# Reading a nanobody interface with a YolD-like protein

The target is a YolD-like family protein from Bacillaceae: MAHDRGSIKWTSLMIPEHVELLKRTWEELERKQKPMIDEQRQEEINVKLQMALKDALTVEIQYFENHDYHKVKGKIGNIDLQNKHIKIVDHCLPLENIIDVYVD

The starting nanobody, numbered sequentially along its chain, is: QVQLQESGGGLVQAGGSLRLSCAASGSISNLNFIDWDRQAPGKQRELVATIVKNGIGFYADSVKGRFTISRDNAKNTVYLQMNSLKPEDTAVYYCNAEEYPSEYDSYNYWGQGTQVTVSS

The two are predicted to dock like this:
Amino acid sequence: MAHDRGSIKWTSLMIPEHVELLKRTWEELERKQKPMIDEQRQEEINVKLQMALKDALTVEIQYFENHDYHKVKGKIGNIDLQNKHIKIVDHCLPLENIIDVYVD
Amino acid sequence: QVQLQESGGGLVQAGGSLRLSCAASGSISNLNFIDWDRQAPGKQRELVATIVKNGIGFYADSVKGRFTISRDNAKNTVYLQMNSLKPEDTAVYYCNAEEYPSEYDSYNYWGQGTQVTVSS
Repeated sequence: MAHDRGSIKWTSLMIPEHVELLKRTWEELERKQKPMIDEQRQEEINVKLQMALKDALTVEIQYFENHDYHKVKGKIGNIDLQNKHIKIVDHCLPLENIIDVYVD
Repeated sequence: QVQLQESGGGLVQAGGSLRLSCAASGSISNLNFIDWDRQAPGKQRELVATIVKNGIGFYADSVKGRFTISRDNAKNTVYLQMNSLKPEDTAVYYCNAEEYPSEYDSYNYWGQGTQVTVSS
């Protein structure tokens, strides 16, 4: 049995469902500080993403997490539409956190 | 809430195109996900596409490169452009949406479906 009770600290503060909901709330607040992606930019991102998936291209994904911008570069491995996740390299990203895609 | 109404289904020859519409009775700008599902006779319902609030679309492997999901917030409408249609795309197509307005609230909205038939 693990005697490190670090998970007790998280359990005594919040249950997992509350942590996930709070994370989504924070992400919503951060979006209020960014300009909306206009329709032309949305289309460009959508075209690049479809091309990269079809041809297994390397992409750089910019995503928003924990109040900051992050980037990850690699090939997209799996898109789980049911659970709304995308896997790239060793990252599992909620689809709603993706804000830009660049194809080399 | 939001009520969803699909339209644009019909009969089309293989290789053809159709554009499905999902009209909402209210604003779609705050819906977190809007999905298109399909169900063929005798098969399980499957998700084929989803569009996120920021307008980025994602697709199942079976339709990637052929289908395009888009949204028009001003018209409160989501579209599914279906190109290079195959007989195996024959199904009833459903529009549905998820909304998370607060920490504890989650709402789901479902359309009635529209038939797409692709003849060989």

All structures and outcomes here are computed, so every statement about binding is a prediction rather than a measurement.

## 1. G55→H

The starting design is the first template, against which variants are compared. Its G55, in the CDR2 loop, makes a backbone hydrogen bond to the target's N46. What happens when histidine takes its place?

Prediction: The variant comes out far behind, with no reliable placement on the target. Glycine permits backbone angles and close approaches that other residues resist, so adding a side chain may distort or crowd this turn.

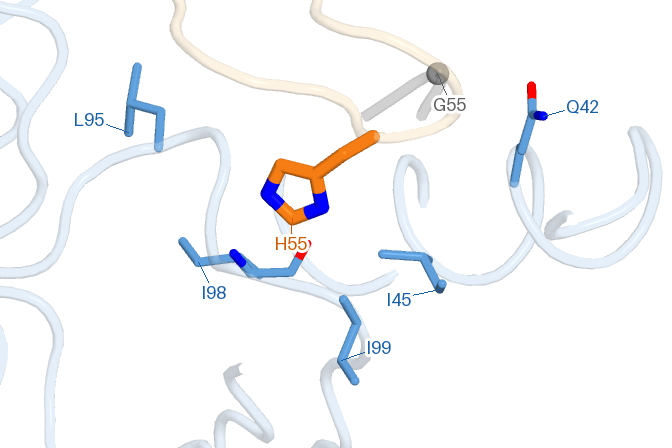
G55→H on the template's pose near target Q42, I45 and I98, with the old side chain gray, the new one orange and target residues blue. These views use one predicted model apiece and draw its polar contacts as dashes; a bond that most other predictions lack is treated as absent in the text.

## 2. E103→D

The binder's E103, in CDR3, has no consistent contact with the target. How does aspartate, with the same charge and one carbon fewer, fare?

Prediction: It falls far behind, and the modelled complex becomes uncertain. The contacts do not explain so large a loss from so mild a swap.

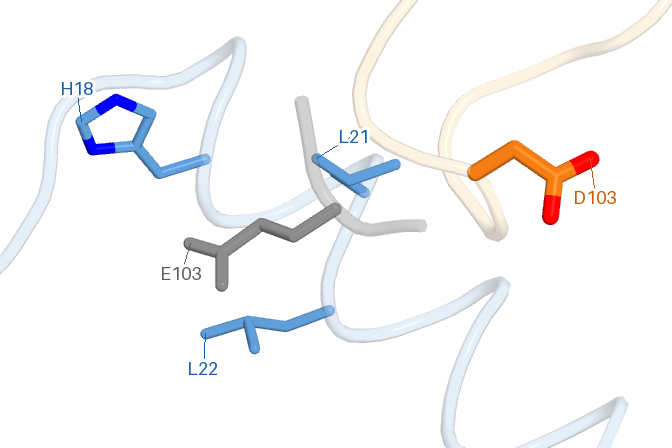
E103→D on the template's pose, near target H18, L21 and L22.

## 3. V52→W

In CDR2, the binder's V52 rests against the target's L95 and E96. What does a much larger hydrophobic side chain do here?

Prediction: Tryptophan finishes far behind, without a dependable binding position. Its double ring probably needs more room than this site offers. Extra hydrophobic surface is useful only where there is space to bury it.

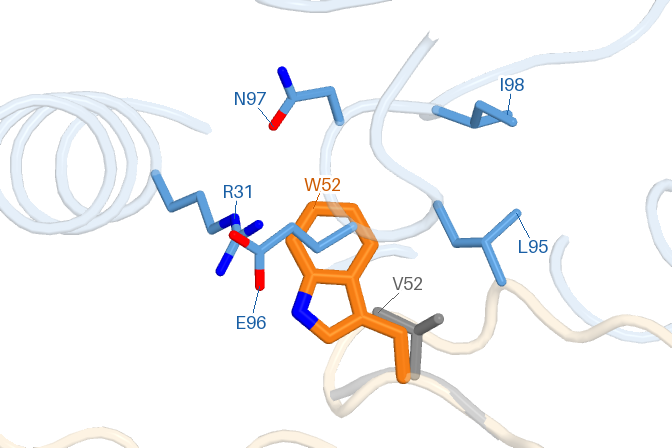
V52→W on the template's pose, near target L95, E96 and N97.

## 4. T50→S

The binder's T50, also in CDR2, touches the target's K84. Serine keeps the hydroxyl and drops the methyl group. How does that compare?

Prediction: The variant lands far behind, and its docking is unresolved. The methyl may help enclose the lysine's hydrocarbon stem, or threonine's branched shape may steady the binder's strand.

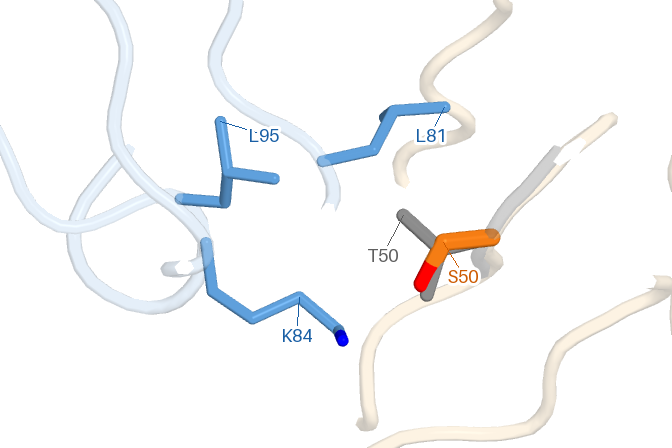
T50→S on the template's pose, near target L81, K84 and L95.

## 5. F33→L

From CDR1, the binder's F33 lies against the target's K84 and E96. What follows from trading its ring for leucine?

Prediction: This swap comes out far behind, leaving no trustworthy arrangement of the complex. A flat aromatic face can cover the hydrocarbon parts of long charged side chains, and the smaller, branched leucine may do so poorly.

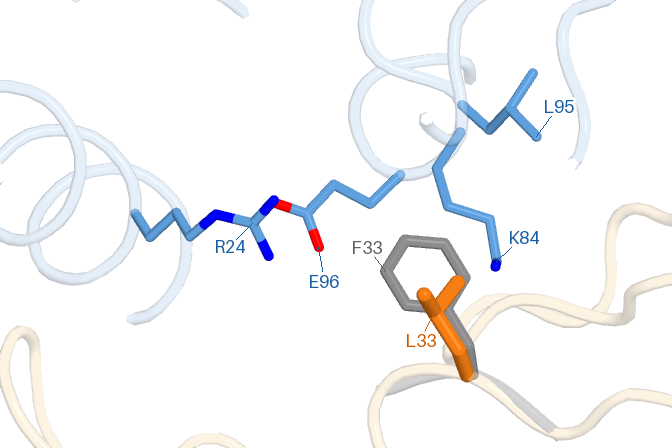
F33→L on the template's pose, near target K84, L95 and E96.

## 6. N54→S

The binder's N54, in CDR2, touches the target's I37 and hydrogen-bonds to the backbone of target I98, while its own backbone bonds to target Q42. How does a shorter polar residue do?

Prediction: Serine trails far behind, with no settled position on the target. Asparagine's amide can both donate and accept hydrogen bonds, and a hydroxyl on a shorter stem may not reproduce its reach and geometry.

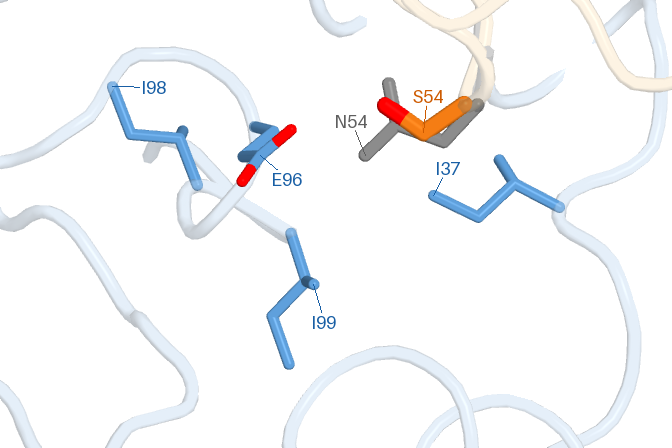
N54→S on the template's pose, near target I37, E96 and I98.

## 7. I56→M

The binder's I56, in CDR2, nestles against the target's I45 and I98. Methionine is also hydrophobic, but longer and unbranched. Where does it place?

Prediction: It places far behind, and the modelled binding mode is unreliable. The target's isoleucines may call for a compact, branched partner that flexible methionine cannot imitate.

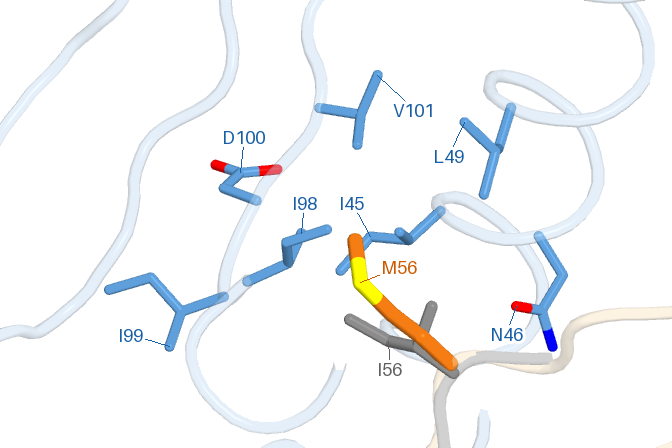
I56→M, near target I45, N46, L49 and I98.

## 8. E103→A

The binder's E103 has no steady partner on the target. What if alanine removes its charge altogether?

Prediction: The variant is far behind, again without a credible complex. Since aspartate also lost, negative charge alone is not enough. Glutamate might influence the shape of CDR3, but the contacts supply no explanation.

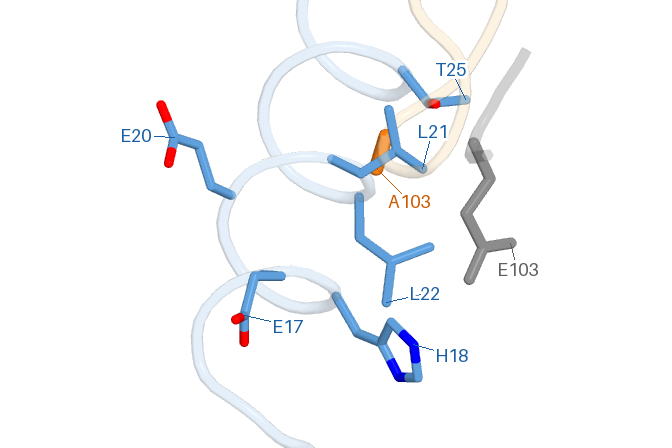
E103→A on the template's pose, near target H18, L21 and L22.

## 9. N54→K

The binder's N54 sits by the target's I37 and forms hydrogen bonds with Q42 and I98. How does long, positively charged lysine compare?

Prediction: Lysine comes out far behind, and the binder's position is left in doubt. With both a shorter and a longer residue losing, the site seems to depend on the particular size and bonding pattern of asparagine.

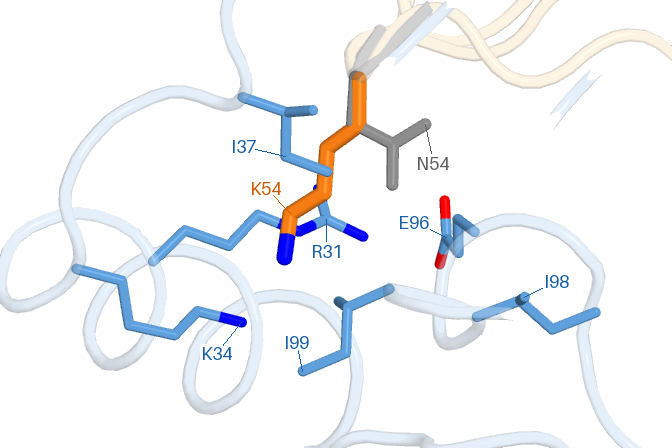
N54→K on the template's pose, near target I37, E96 and I98.

## 10. I56→A

The binder's I56 meets the target's I45 and I98. What is the effect of trimming it to a methyl group?

Prediction: The variant drops far behind and yields no dependable model of binding. Alanine probably leaves a hollow between hydrophobic surfaces. Together with methionine, this suggests that both volume and shape matter.

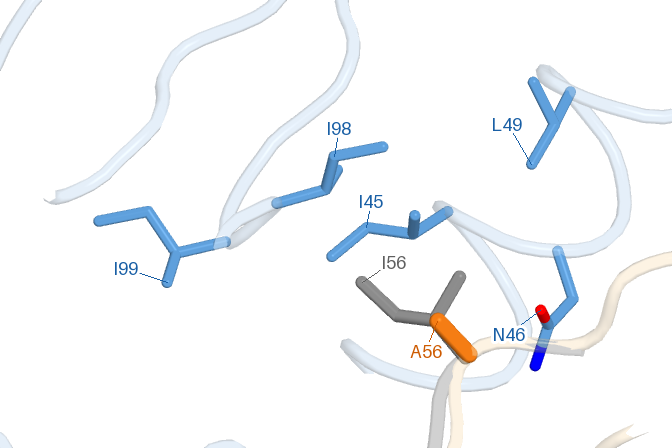
I56→A on the template's pose, near target I45, L49 and I98.

## 11. G55→Y

The binder's G55 reaches the target's N46 through its backbone. How does tyrosine fare in this turn?

Prediction: Like histidine, it ends far behind, with no clear placement. Both results fit a turn that needs glycine's flexibility or small size, though two bulky replacements cannot distinguish those explanations.

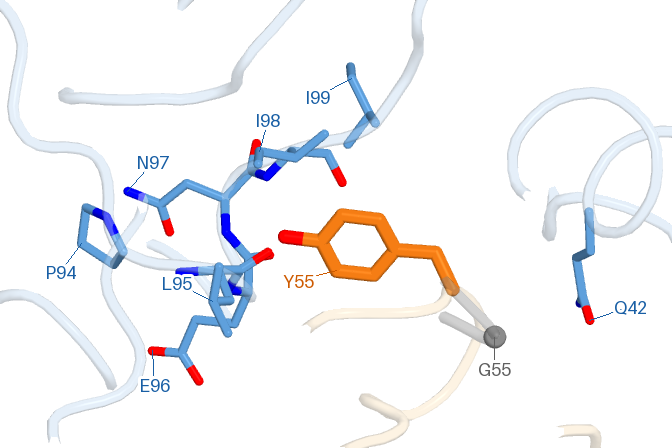
G55→Y on the template's pose, near target Q42, L95 and I98.

## 12. I34→V

The binder's I34, in CDR1, makes no lasting contact with the target. What does shortening it by one carbon do?

Prediction: Valine comes out ahead, and this variant becomes the template. V34 has no steady target contact either, so any benefit is presumably indirect. This position usually faces a nanobody's core, where a smaller residue could adjust how its neighbours F33 and D35 meet the target's K84.

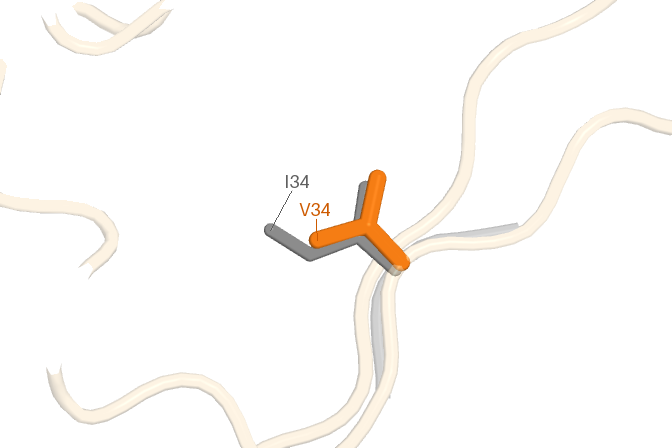
I34→V, with no target residue close enough to be drawn.

## 13. Y59→I

In the template carrying V34, the binder's Y59 in CDR2 both leans on the target's Q50 and hydrogen-bonds to it. How does isoleucine compare?

Prediction: The swap falls far behind, and no convincing complex emerges. Isoleucine has neither the broad ring nor the hydroxyl, which probably makes it a poorer partner for glutamine.

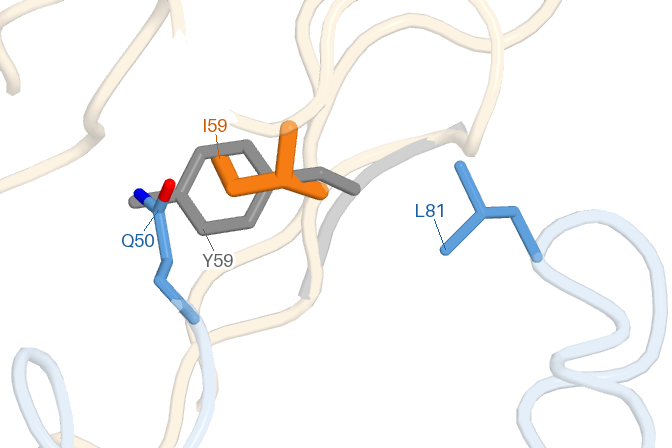
Y59→I on the template's pose, near target Q50 and L81.

## 14. T50→S

The binder's T50 still touches the target's K84. What does serine do now that V34 is in place?

Prediction: Once more it comes out far behind, with an uncertain docking. The same result in two backgrounds strengthens the inference that threonine's methyl group matters.

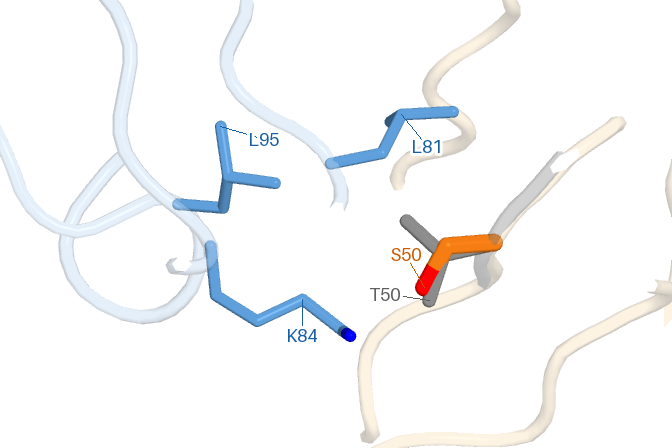
T50→S on the pose of the template carrying V34, near target L81, K84 and L95.

## 15. D105→S

The binder's D105, in CDR3, has no regular contact with the target. What happens when neutral serine replaces it?

Prediction: The variant comes out about level, and the template keeps D105. Serine also finds no steady partner, so this charge appears to contribute little. The contrast with E103 shows that a lack of contacts does not reveal whether a position tolerates change.

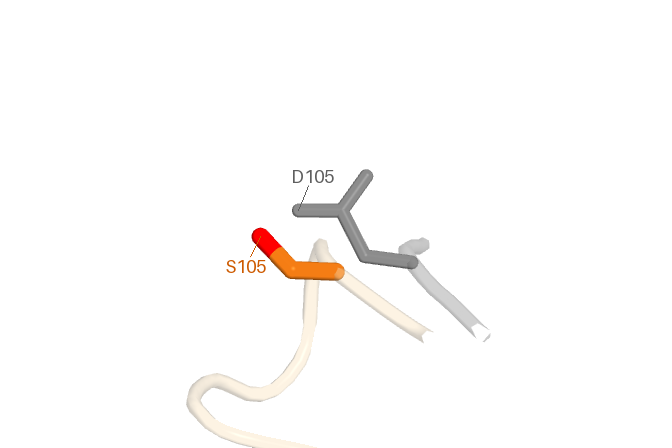
D105→S, with no target residue close enough to be drawn.

## 16. I56→T

Threonine branches at the same carbon as the binder's I56, but is smaller and carries a hydroxyl. How does it do against the target's I45 and I98, which I56 touches?

Prediction: It finishes far behind, lacking a reliable fit to the target. Branching alone seems insufficient. All three replacements are consistent with a site that needs isoleucine's size, shape and nonpolar surface together.

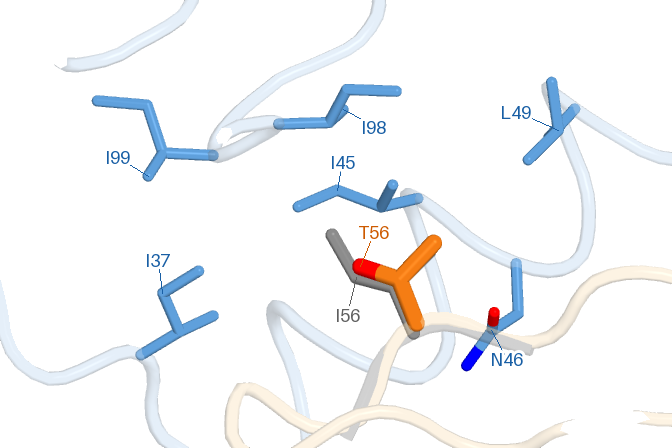
I56→T on the template's pose, near target I45, L49 and I98.

## 17. Y59→N

The binder's Y59 offers the target's Q50 a ring and a hydrogen bond. How does asparagine, small but able to form hydrogen bonds, compare?

Prediction: It comes out behind and is not kept. N59 loses Q50 and only grazes the target's L81. The binder's N54 gains contact with target E96 and hydrogen bonds to the backbones of L95 and E96, but leaves I37. Binder F33 also loses target E96, and binder I56 loses target I98. The new bonds apparently do not repay these losses. As with isoleucine, the missing ring and its reach to Q50 are a plausible cause.

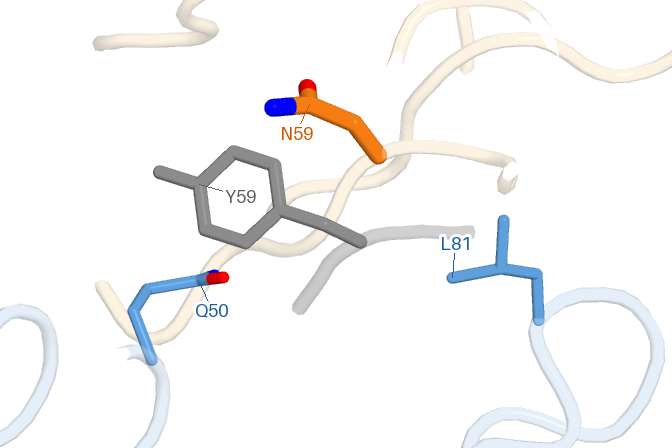
Y59→N, near target Q50 and L81.

## 18. F58→L

In CDR2, the binder's F58 sits among the target's hydrophobic L49, I79, L95 and I98. What does the smaller leucine do there?

Prediction: Leucine comes out far ahead and is carried forward. L58 keeps target I79 and L95, gives up L49 and I98, and reaches I86. Elsewhere, binder T50 gains target L81, V52 gains K84, and N54 bonds to the backbone of L95, while binder F33 and V52 lose target E96. A smaller side chain may let CDR2 settle more snugly into this patch. The same swap lost heavily at binder position 33, so its value depends on the surroundings.

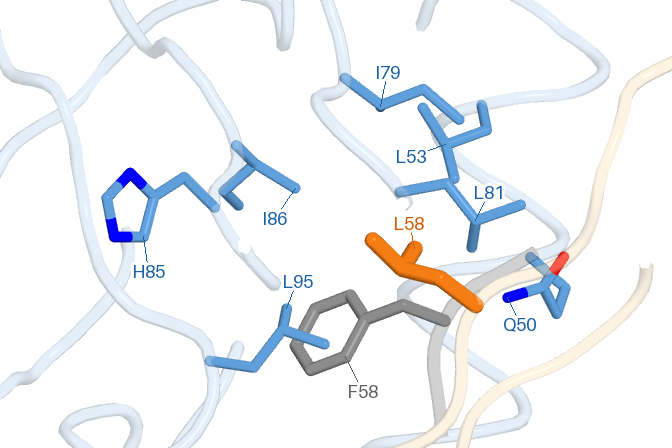
F58→L, near target I79, I86 and L95.

## What this target wants from a binder

The best design combines I34→V and F58→L. It comes out far ahead of the start in the prediction, with a confidently modelled interface: QVQLQESGGGLVQAGGSLRLSCAASGSISNLNFVDWDRQAPGKQRELVATIVKNGIGLYADSVKGRFTISRDNAKNTVYLQMNSLKPEDTAVYYCNAEEYPSEYDSYNYWGQGTQVTVSS

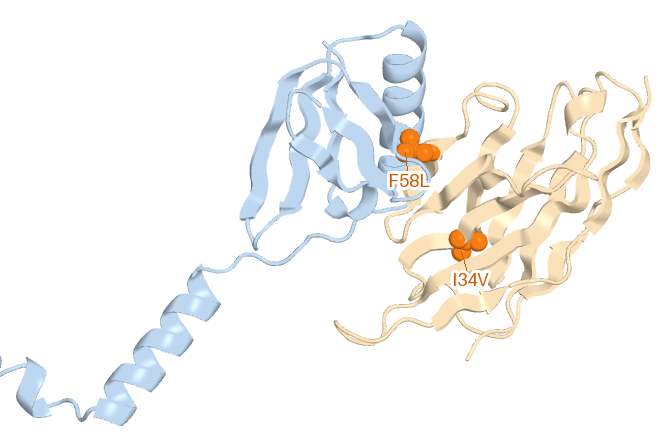
The final complex, with the target pale blue, the binder pale orange and the side chains that differ from the start as orange spheres.

The predictions favor an interface led by CDR2, with closely fitted hydrophobic side chains. Leucine at binder position 58 suits the target's I79, I86 and L95, and isoleucine at 56 suits the target's I45, L95 and I98. Between hydrophobic contacts, polar ones hold the turn. The binder's N54 bonds to target Q42 and the backbones of L95, E96 and I98, while the backbones of binder G55 and G57 bond to target N46. Tyrosine is preferred at binder position 59, against target Q50.

Around the target's K84, the predictions favor the binder's aromatic F33, branched T50 and compact V52. The binder's D35 forms a salt bridge with that lysine, and framework L47 touches target L81 and Q82, though neither binder position was varied. Away from direct contact, valine is favored at binder position 34 and glutamate at 103, while 105 accepts serine.

The predictions argue against bulky rings at binder positions 52 and 55, trimming 50 or 56, flexible methionine at 56, serine or lysine at 54, and removing the rings at 33 and 59. Even conservative swaps can lose heavily here, and the fit of each side chain appears to matter more than its bulk.